The binder, a nanobody, covered a largely helical patch on pyrrolidone-carboxylate peptidase from a Pseudomonadales bacterium. Two helices and nearby loops formed this surface, mixing aromatic and aliphatic side chains with polar and charged ones. All structures and binding effects described here were computed, not measured.

Target sequence: MAHILLSGFTPFDGRACNASWIAARLLTLEHHQAHILHCLRIPVCWNAAWQAIPAALERWQPQLVIAMGEGERGVFRLETLARNTRKARLDNAQRLPPQEYISASGPQEYLSSAPCATVQKTLTREGIPIELSRNAGAYLCEEALYTLEHGKTIYPFVNQVFFVHLPPYGSELHYRGEARICDEKLLSDFGSRLLDAVLADLKS

Starting nanobody: EVQLVESGGGLVQAGGSLGLSCSASGLTFRLNFFGWYRQAPGKQREFVARIGLLGYAIYADTVKGRFTISRDNAKNTVYLQMNSLKPEDTAVYYCSSHDLLGPIYWGQGTLVTVSS

Backbone model:
Amino acid sequence: MAHILLSGFTPFDGRACNASWIAARLLTLEHHQAHILHCLRIPVCWNAAWQAIPAALERWQPQLVIAMGEGERGVFRLETLARNTRKARLDNAQRLPPQEYISASGPQEYLSSAPCATVQKTLTREGIPIELSRNAGAYLCEEALYTLEHGKTIYPFVNQVFFVHLPPYGSELHYRGEARICDEKLLSDFGSRLLDAVLADLKS
Amino acid sequence: EVQLVESGGGLVQAGGSLGLSCSASGLTFRLNFFGWYRQAPGKQREFVARIGLLGYAIYADTVKGRFTISRDNAKNTVYLQMNSLKPEDTAVYYCSSHDLLGPIYWGQGTLVTVSS
């Protein structure tokens, strides 16, 4: 029995919702006989990930983490690199990051050890517009991904970390051969396929 | 100002037990990681134990099974219970802390001497 942690973000920029939290919640509601799913909602605030993630990891001791955030229209992105850097950009509390680096003592970057290319290829075959990315954006998503990768060095039970950028909720995209809107139904379908692809690779 | 004050050090015979305490101030205790390190004369400081926000603990192989780290958030205090002590455990023991952003903070240390 594996424990799986899913995460998403609160709304930002005046939006009513965030596709990443919707996706995480919907996926958590799925029955999976061999696995227990937990979800964590991260505020769009500097240092929120660093405060929330260690506690969630200790509480649930997950072997697999799938973190999500809103990204560009029309595409999903599977992030392969987390840099120890933050842009001078205001968060939801109207604050700049207190320091440019995320961790004073950590490395300048973490390269993902998860099988991102295999997962991306599997989902592409299913008609999902998903790409690999080496730029998580130096905002709250980069902070969260860096924190999770750093967490693997602290918590030996964490085997794999994935980070996926999703199209914004309500945006248009071509998905599995059709013009679609990024809504709850699409996000539920994506979440199920993502989890299946990740779990199939884990077994091999 | 962050302050870490160790106490409980002293002389103990091999095979004995000793409990160390570290009182922390000037920080948000529940959001900090805490650790114990030790330094024997002429040697480099070495890791002993670390405890996370909810009590997840990691130990150096040399002390695993003999030492127990714990924390009491209500008292802002970290503990190291040392059992089955050996002369090789003789060292100055340092409490450490770090938060999300910051460097590691160190206490002044407390001396533990284990006689044969």
């Amino acid at each position: 029995m594996a424990h799986i942690l899913l995460s998403g973000f609160t709304p930002f920029d005046g939006r009513a919702c965030n596709a990443s939290w919707i996706a995480a919640r919907l996926l958590t509601l799925e029955h999976h006989q061999a696995h227990i799913l937990h979800c964590l909602r991260i505020p769009v605030c500097w240092n929120a990930a660093w405060q929330a993630i260690p506690a969630a990891l200790e509480r649930w001791q997950p072997q697999l983490v799938i973190a999500m955030g809103e990204g560009e229209r029309g595409v999903f992105r599977l992030e392969t690199l987390a840099r120890n850097t933050r842009k001078a950009r205001l968060d939801n509390a109207q604050r700049l990051p207190p320091q440019e680096y995320i961790s004073a003592s950590g490395p300048q970057e973490y390269l993902s050890s998860a099988p991102c290319a295999t997962v991306q290829k599997t989902l592409t075959r299913e008609g999902i517009p998903i790409e690999l990315s080496r730029n998580a954006g130096a905002y709250l998503c980069e902070e969260a991904l860096y924190t999770l990768e750093h967490g693997k060095t602290i918590y030996p039970f964490v085997n794999q970390v994935f980070f996926v950028h999703l199209p914004p909720y309500g945006s248009e995209l071509h998905y599995r051969g059709e013009a679609r809107i990024c809504d709850e139904k699409l996000l539920s379908d994506f979440g199920s396929r993502l989890l299946d692809a990740v779990l199939a690779d884990l077994k091999s | 100002e962050v302050q870490l004050v160790e106490s409980g050090g002293g002389l103990v015979q091999a095979g004995g037990s000793l409990g160390l305490s570290c009182s922390a101030s000037g920080l948000t205790f529940r959001l900090n990681f805490f650790g114990w390190y030790r330094q024997a004369p002429g040697k480099q400081r070495e890791f002993v134990a670390r405890i996370g926000l909810l009590g997840y603990a990691i130990y150096a192989d040399t002390v695993k099974g003999r030492f127990t780290i714990s924390r009491d958030n209500a008292k802002n205090t970290v503990y190291l219970q040392m059992n089955s002590l050996k002369p090789e455990d003789t060292a100055v023991y340092y409490c450490s802390s770090h938060d999300l952003l910051g460097p590691i903070y160190w206490g002044q240390g407390t001396l533990v001497t284990v006689s044969s």

Residues are numbered sequentially along each chain, not by an antibody scheme. At the start, the binder's CDR1 met target Gln51 and Pro54, its CDR2 lay around target Glu58, and its CDR3 reached target Asn47 and Trp50. Each design was compared with the best one so far, called the parent.

Within the binder, the N32Y change in CDR1 was predicted to leave affinity about the same. Neither Asn32 nor Tyr32 made steady contact with the target, so the added ring apparently had nothing to engage. The starting design remained the parent.

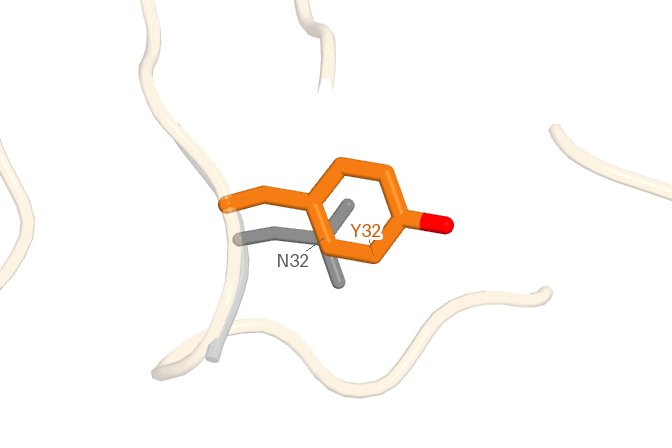
Close-up of N32Y, with the old side chain gray and the new one orange; target residues, blue in these close-ups, are too distant to appear here. Here and below, any dashes link polar atoms that lie close in one sampled model; the description keeps to bonds found in a majority of the models.

The predicted change in binding for H98R+D99L, in CDR3, was a large increase. Binder Asp99 had only grazed target Trp50, whereas Leu99 rested against it. Arg98 brushed target Ser105, where His98 had lacked a steady partner, and binder Leu101 gained contact with target Tyr146 and Thr147. A hydrophobic side chain plausibly suited the tryptophan better than a carboxylate, though neither change was tested alone. This design became the parent.

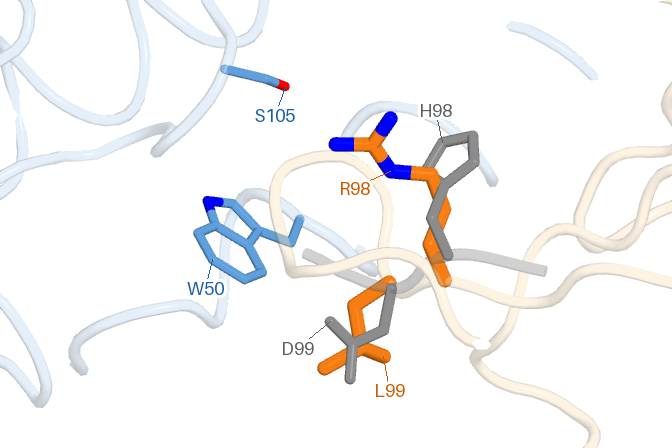
H98R+D99L with target Trp50 and Ser105.

If the binder took on R50L+L99F, its engagement with the target was expected to be severely impaired. In the parent, Arg50 of CDR2 lightly touched target Ile154 and Leu99 lay against target Trp50. The variant could not be placed reliably, leaving it unclear whether the lost arginine, the bulkier ring or both were responsible.

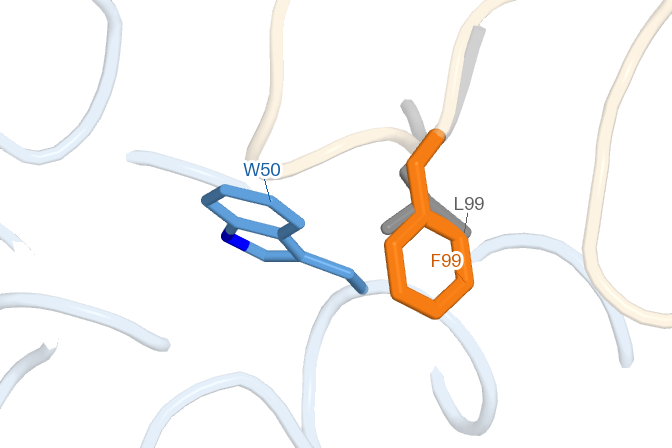
L99F beside target Trp50, with the variant laid onto the parent's pose.

Y56R, in CDR2, had a computed consequence for complex formation: a large loss. Binder Tyr56 had nestled against target Glu58, Tyr155, Pro156 and Phe157, while its backbone hydrogen-bonded to Glu58. No dependable arrangement emerged with arginine. Despite the nearby glutamate, a flexible, charged chain was probably a poor substitute for a ring among these mostly nonpolar neighbors.

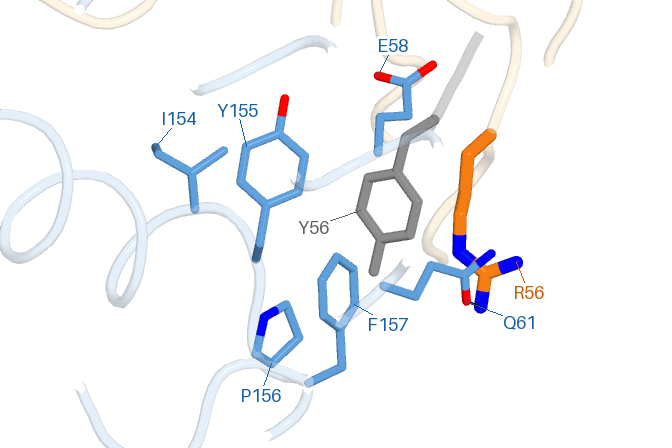
Y56R with target Glu58, Tyr155, Pro156 and Phe157.

In brief, predicted binding with L54Y was far worse. Leu54 of CDR2 had fitted against target Ala55, Glu58 and Arg59, with a backbone hydrogen bond to Glu58. The tyrosine variant had no convincing docked structure, perhaps because its long, rigid ring could not fit that stretch of helix.

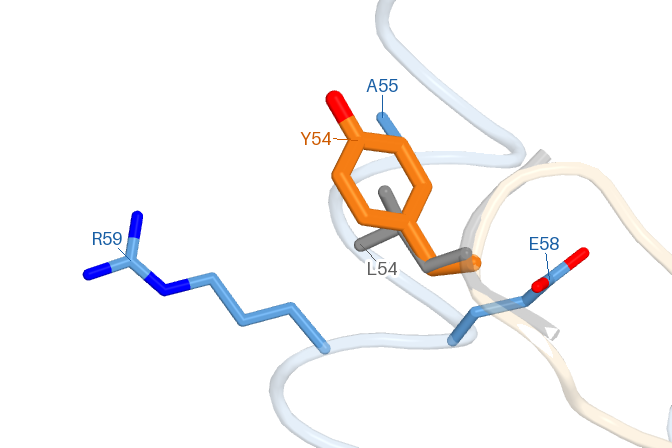
L54Y overlaid on the parent's pose, near target Ala55, Glu58 and Arg59.

The G55N+L99V changes made little difference to modelled affinity. In CDR2, Asn55 kept the backbone hydrogen bond that Gly55 had made to target Glu58, and in CDR3, Val99 still leaned on target Trp50. Binder Leu53 also picked up target Ala55. A smaller aliphatic residue thus seemed adequate at position 99, at least in this pairing. The parent was retained.

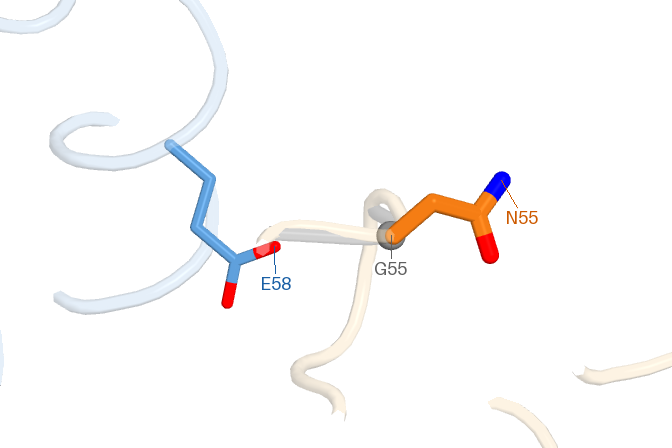
G55N beside target Glu58.

For L54G, the forecast was a decrease in binding. Binder Gly54 preserved the backbone hydrogen bond to target Glu58 but gave up the leucine's packing with Ala55, Glu58 and Arg59. This suggested that the side chain contributed in its own right, although removing it cost less than substituting tyrosine.

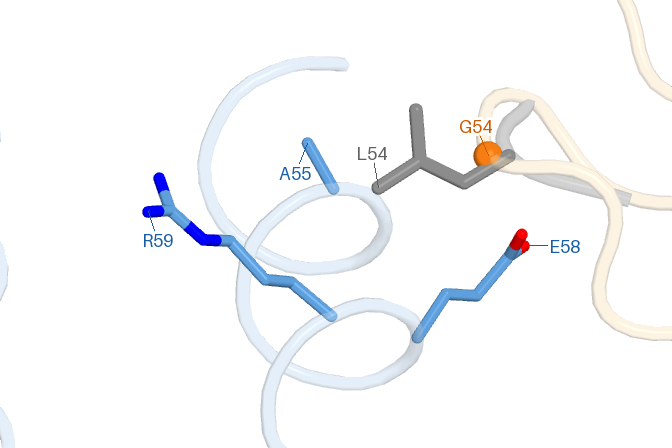
L54G with target Ala55, Glu58 and Arg59.

With G55N alone, the binder's engagement was predicted to be preserved. The hydrogen bond to target Glu58 survived, as a main-chain interaction can when the side chain is swapped. Binder Leu100 gained contact with target Ile154, but without a clear benefit, and the parent kept its place.

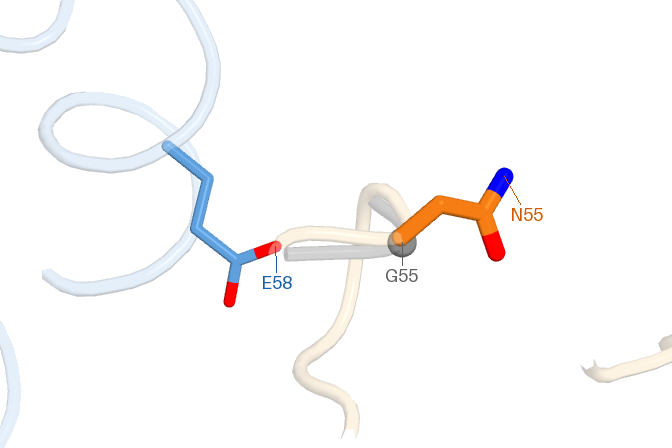
G55N and target Glu58.

The computed consequence of I58P+G102R for the complex was a large loss. Ile58 of CDR2 had skimmed target Ile154, while Pro58 had no lasting contact. Gly102 of CDR3 had grazed target Trp50, and Arg102 made only glancing contact with target Asn47, Trp50 and Gln99. Binder Tyr56 also lost target Pro156, and binder Leu101 lost target Thr147. Either proline's constrained backbone or arginine's bulk might have shifted the loops.

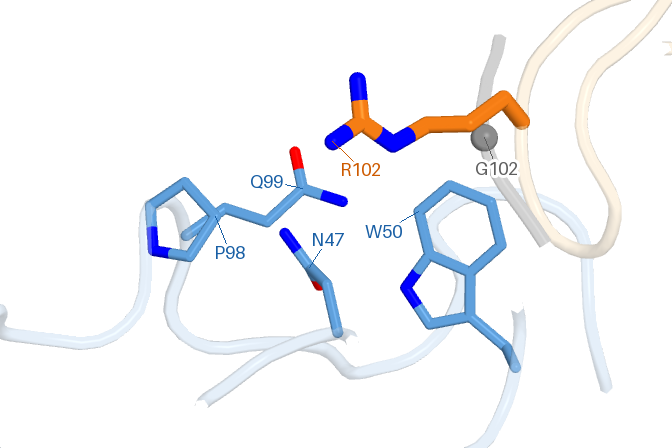
G102R with target Asn47, Trp50, Pro98 and Gln99.

Summed up, F33Q was far worse for predicted binding. Phe33 of CDR1 had sat against target Pro54 and Tyr155. Glutamine traded that packing for a hydrogen bond to Tyr155, and binder Tyr56 lost its backbone bond to target Glu58. The new polar contact apparently could not repay the loss of a ring that may also have steadied CDR2.

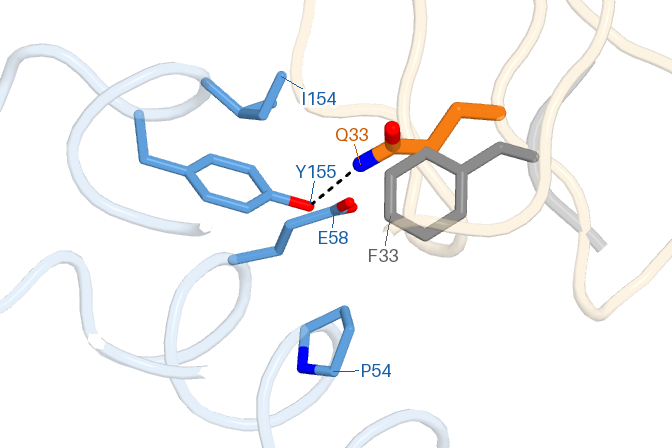
F33Q with target Pro54, Glu58, Ile154 and Tyr155.

Within the binder, the L54D change sharply decreased predicted affinity. The leucine's contacts with target Ala55, Glu58 and Arg59 gave way to an uncertain placement. Aspartate probably both removed nonpolar surface and brought a negative charge close to Glu58, despite the neighboring arginine. Alongside the tyrosine and glycine results, this pointed to a preference for a medium-sized hydrophobic residue.

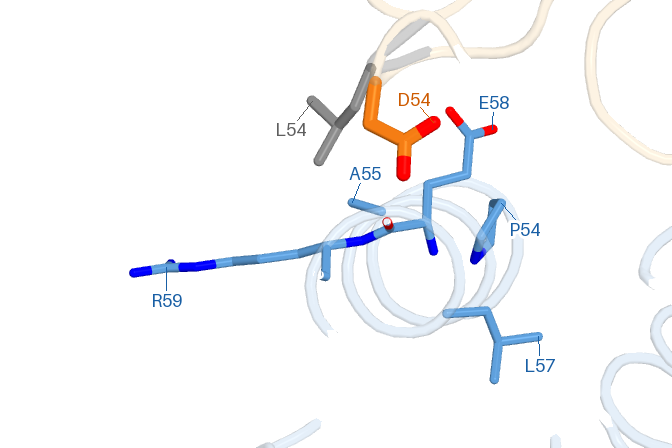
L54D laid onto the parent's pose, with target Ala55, Glu58 and Arg59.

The modelled change in binding for L100R, in CDR3, was a large decrease. In the parent, binder Leu100 was lodged against target Pro54 and His150. The arginine variant yielded no trustworthy complex, possibly because its charge would have been partly buried without an acidic partner.

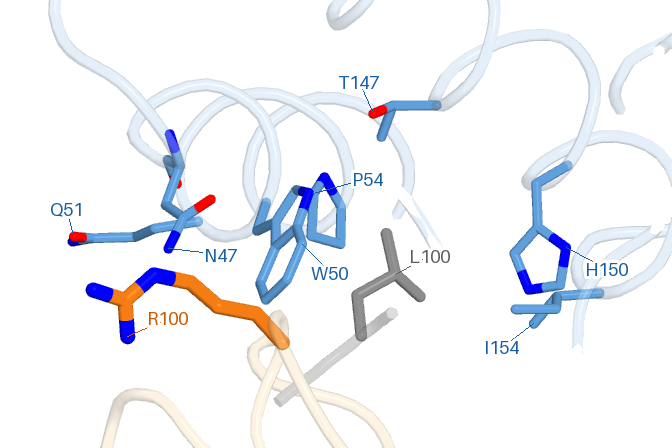
L100R overlaid on the parent's pose, among target Trp50, Pro54, His150 and Ile154.

If the binder took on L53R, its engagement was likewise expected to be badly impaired. Leu53 of CDR2 had rested on target Gln51 and hydrogen-bonded through its backbone to target Glu58. With arginine the binding geometry was unresolved. A long, charged side chain may have been hard to accommodate so close to the helix.

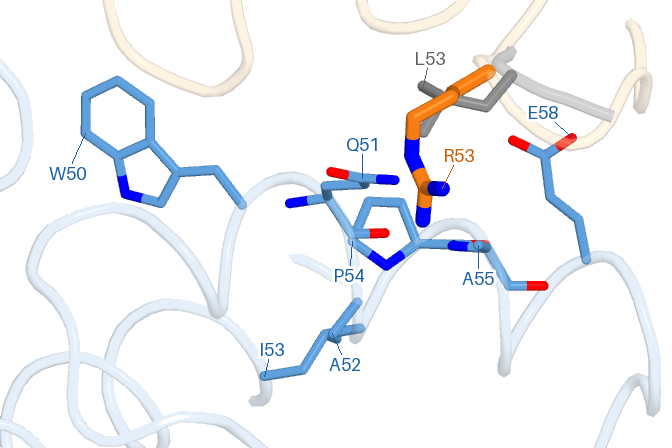
L53R laid onto the parent's pose, near target Gln51, Pro54 and Glu58.

L31D+L99G had a predicted consequence for complex formation: a heavy loss. Leu31 of CDR1 had lain against target Gln51, and Leu99 of CDR3 against target Trp50. The variant found no reliable position on the target. Both changes removed hydrophobic surface, a plausible cause, but their shares could not be separated.

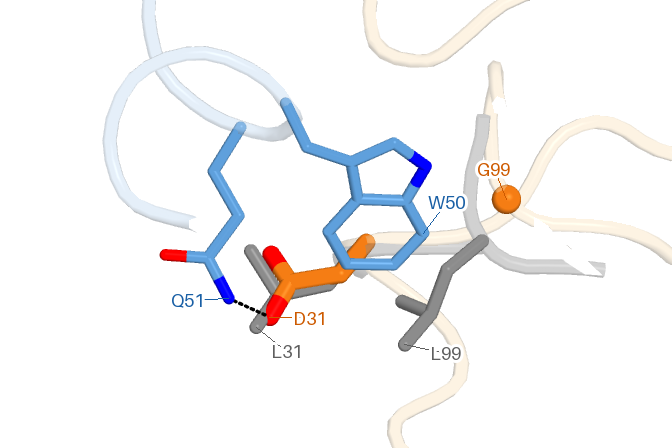
L31D+L99G with target Trp50 and Gln51.

The short verdict on G52D+Y56F, both in CDR2, was far worse computed binding. Binder Gly52 had sat at the edge of target Glu58, while Tyr56 contacted Glu58 and the Tyr155 to Phe157 loop. No credible complex was obtained. Repulsion between the new aspartate and Glu58 was one likely explanation, since phenylalanine kept the ring, but a role for the missing hydroxyl could not be excluded.

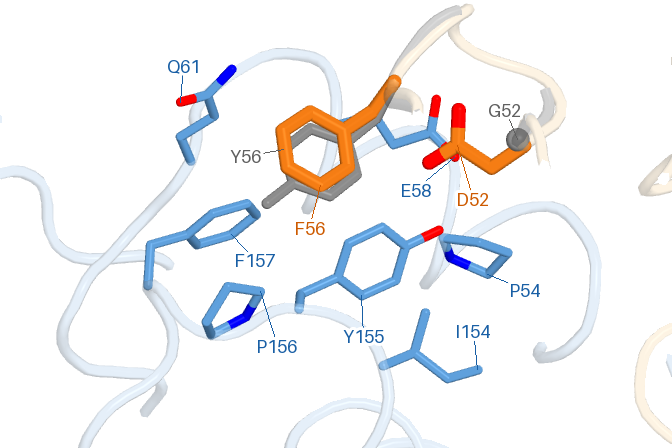
G52D+Y56F overlaid on the parent's pose, with target Glu58, Tyr155, Pro156 and Phe157.

The G102V change greatly reduced the binder's predicted affinity, and its placement became uncertain. Gly102's faint contact with target Trp50 did not explain so large an effect. CDR3 may have needed glycine's small size or backbone freedom, which would also fit the earlier design containing Arg102.

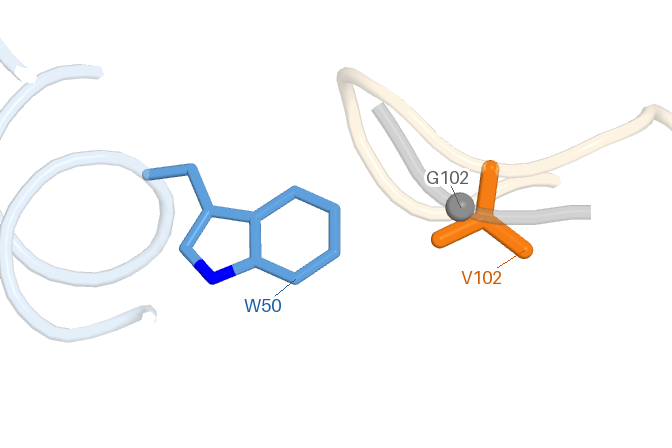
G102V beside target Trp50.

For L100F, the predicted change in binding was an increase. Binder Phe100 kept the leucine's contacts with target Pro54 and His150 and extended to Trp50, Thr147, Gly151, Ile154 and Tyr155. Binder Phe33 lost its contact with Tyr155. The broad, uncharged ring seemed to fill the space between the helices better than leucine, without the charge that arginine had brought. This design became the parent.

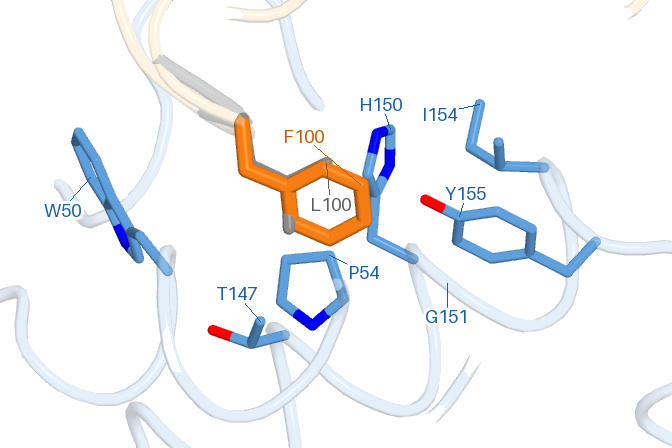
L100F with target Trp50, Pro54, Thr147, His150, Gly151, Ile154 and Tyr155.

The best design overall therefore carried H98R+D99L+L100F. It was predicted to bind far better than the starting nanobody, with moderate confidence in the modelled interface. In that model, binder Arg98 hydrogen-bonded to target Ser105.

Final nanobody: EVQLVESGGGLVQAGGSLGLSCSASGLTFRLNFFGWYRQAPGKQREFVARIGLLGYAIYADTVKGRFTISRDNAKNTVYLQMNSLKPEDTAVYYCSSRLFLGPIYWGQGTLVTVSS

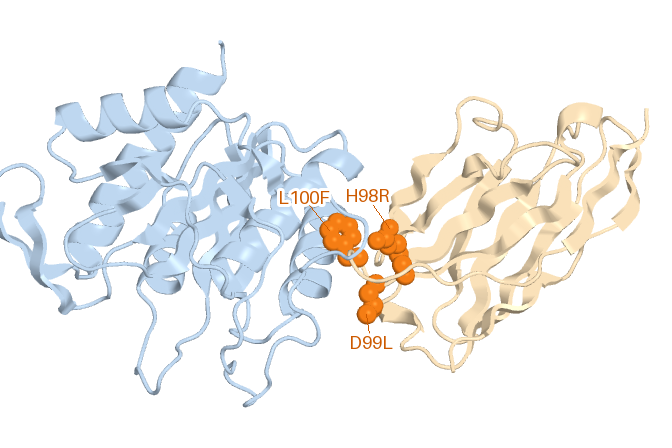
The whole final complex, with the target pale blue, the binder pale orange and the side chains that differ from the start as orange spheres.

Against this target, the predictions favored a hydrophobic CDR3: leucine, or perhaps valine, at binder position 99 against target Trp50, phenylalanine at 100 between the helices, and glycine at 102. Binder Arg98 and Leu101 accompanied these, though their separate contributions were untested. In CDR2, the predictions favored backbone hydrogen bonds from positions 53 to 56 to target Glu58, with leucines at 53 and 54 and tyrosine at 56. In CDR1, they favored keeping Phe33 against target Pro54, while binder positions 32 and 55 tolerated the substitutions tried. They argued against charged or polar replacements for the hydrophobic contact residues, acidic side chains near target Glu58, tyrosine or glycine at binder position 54, and added bulk at 102.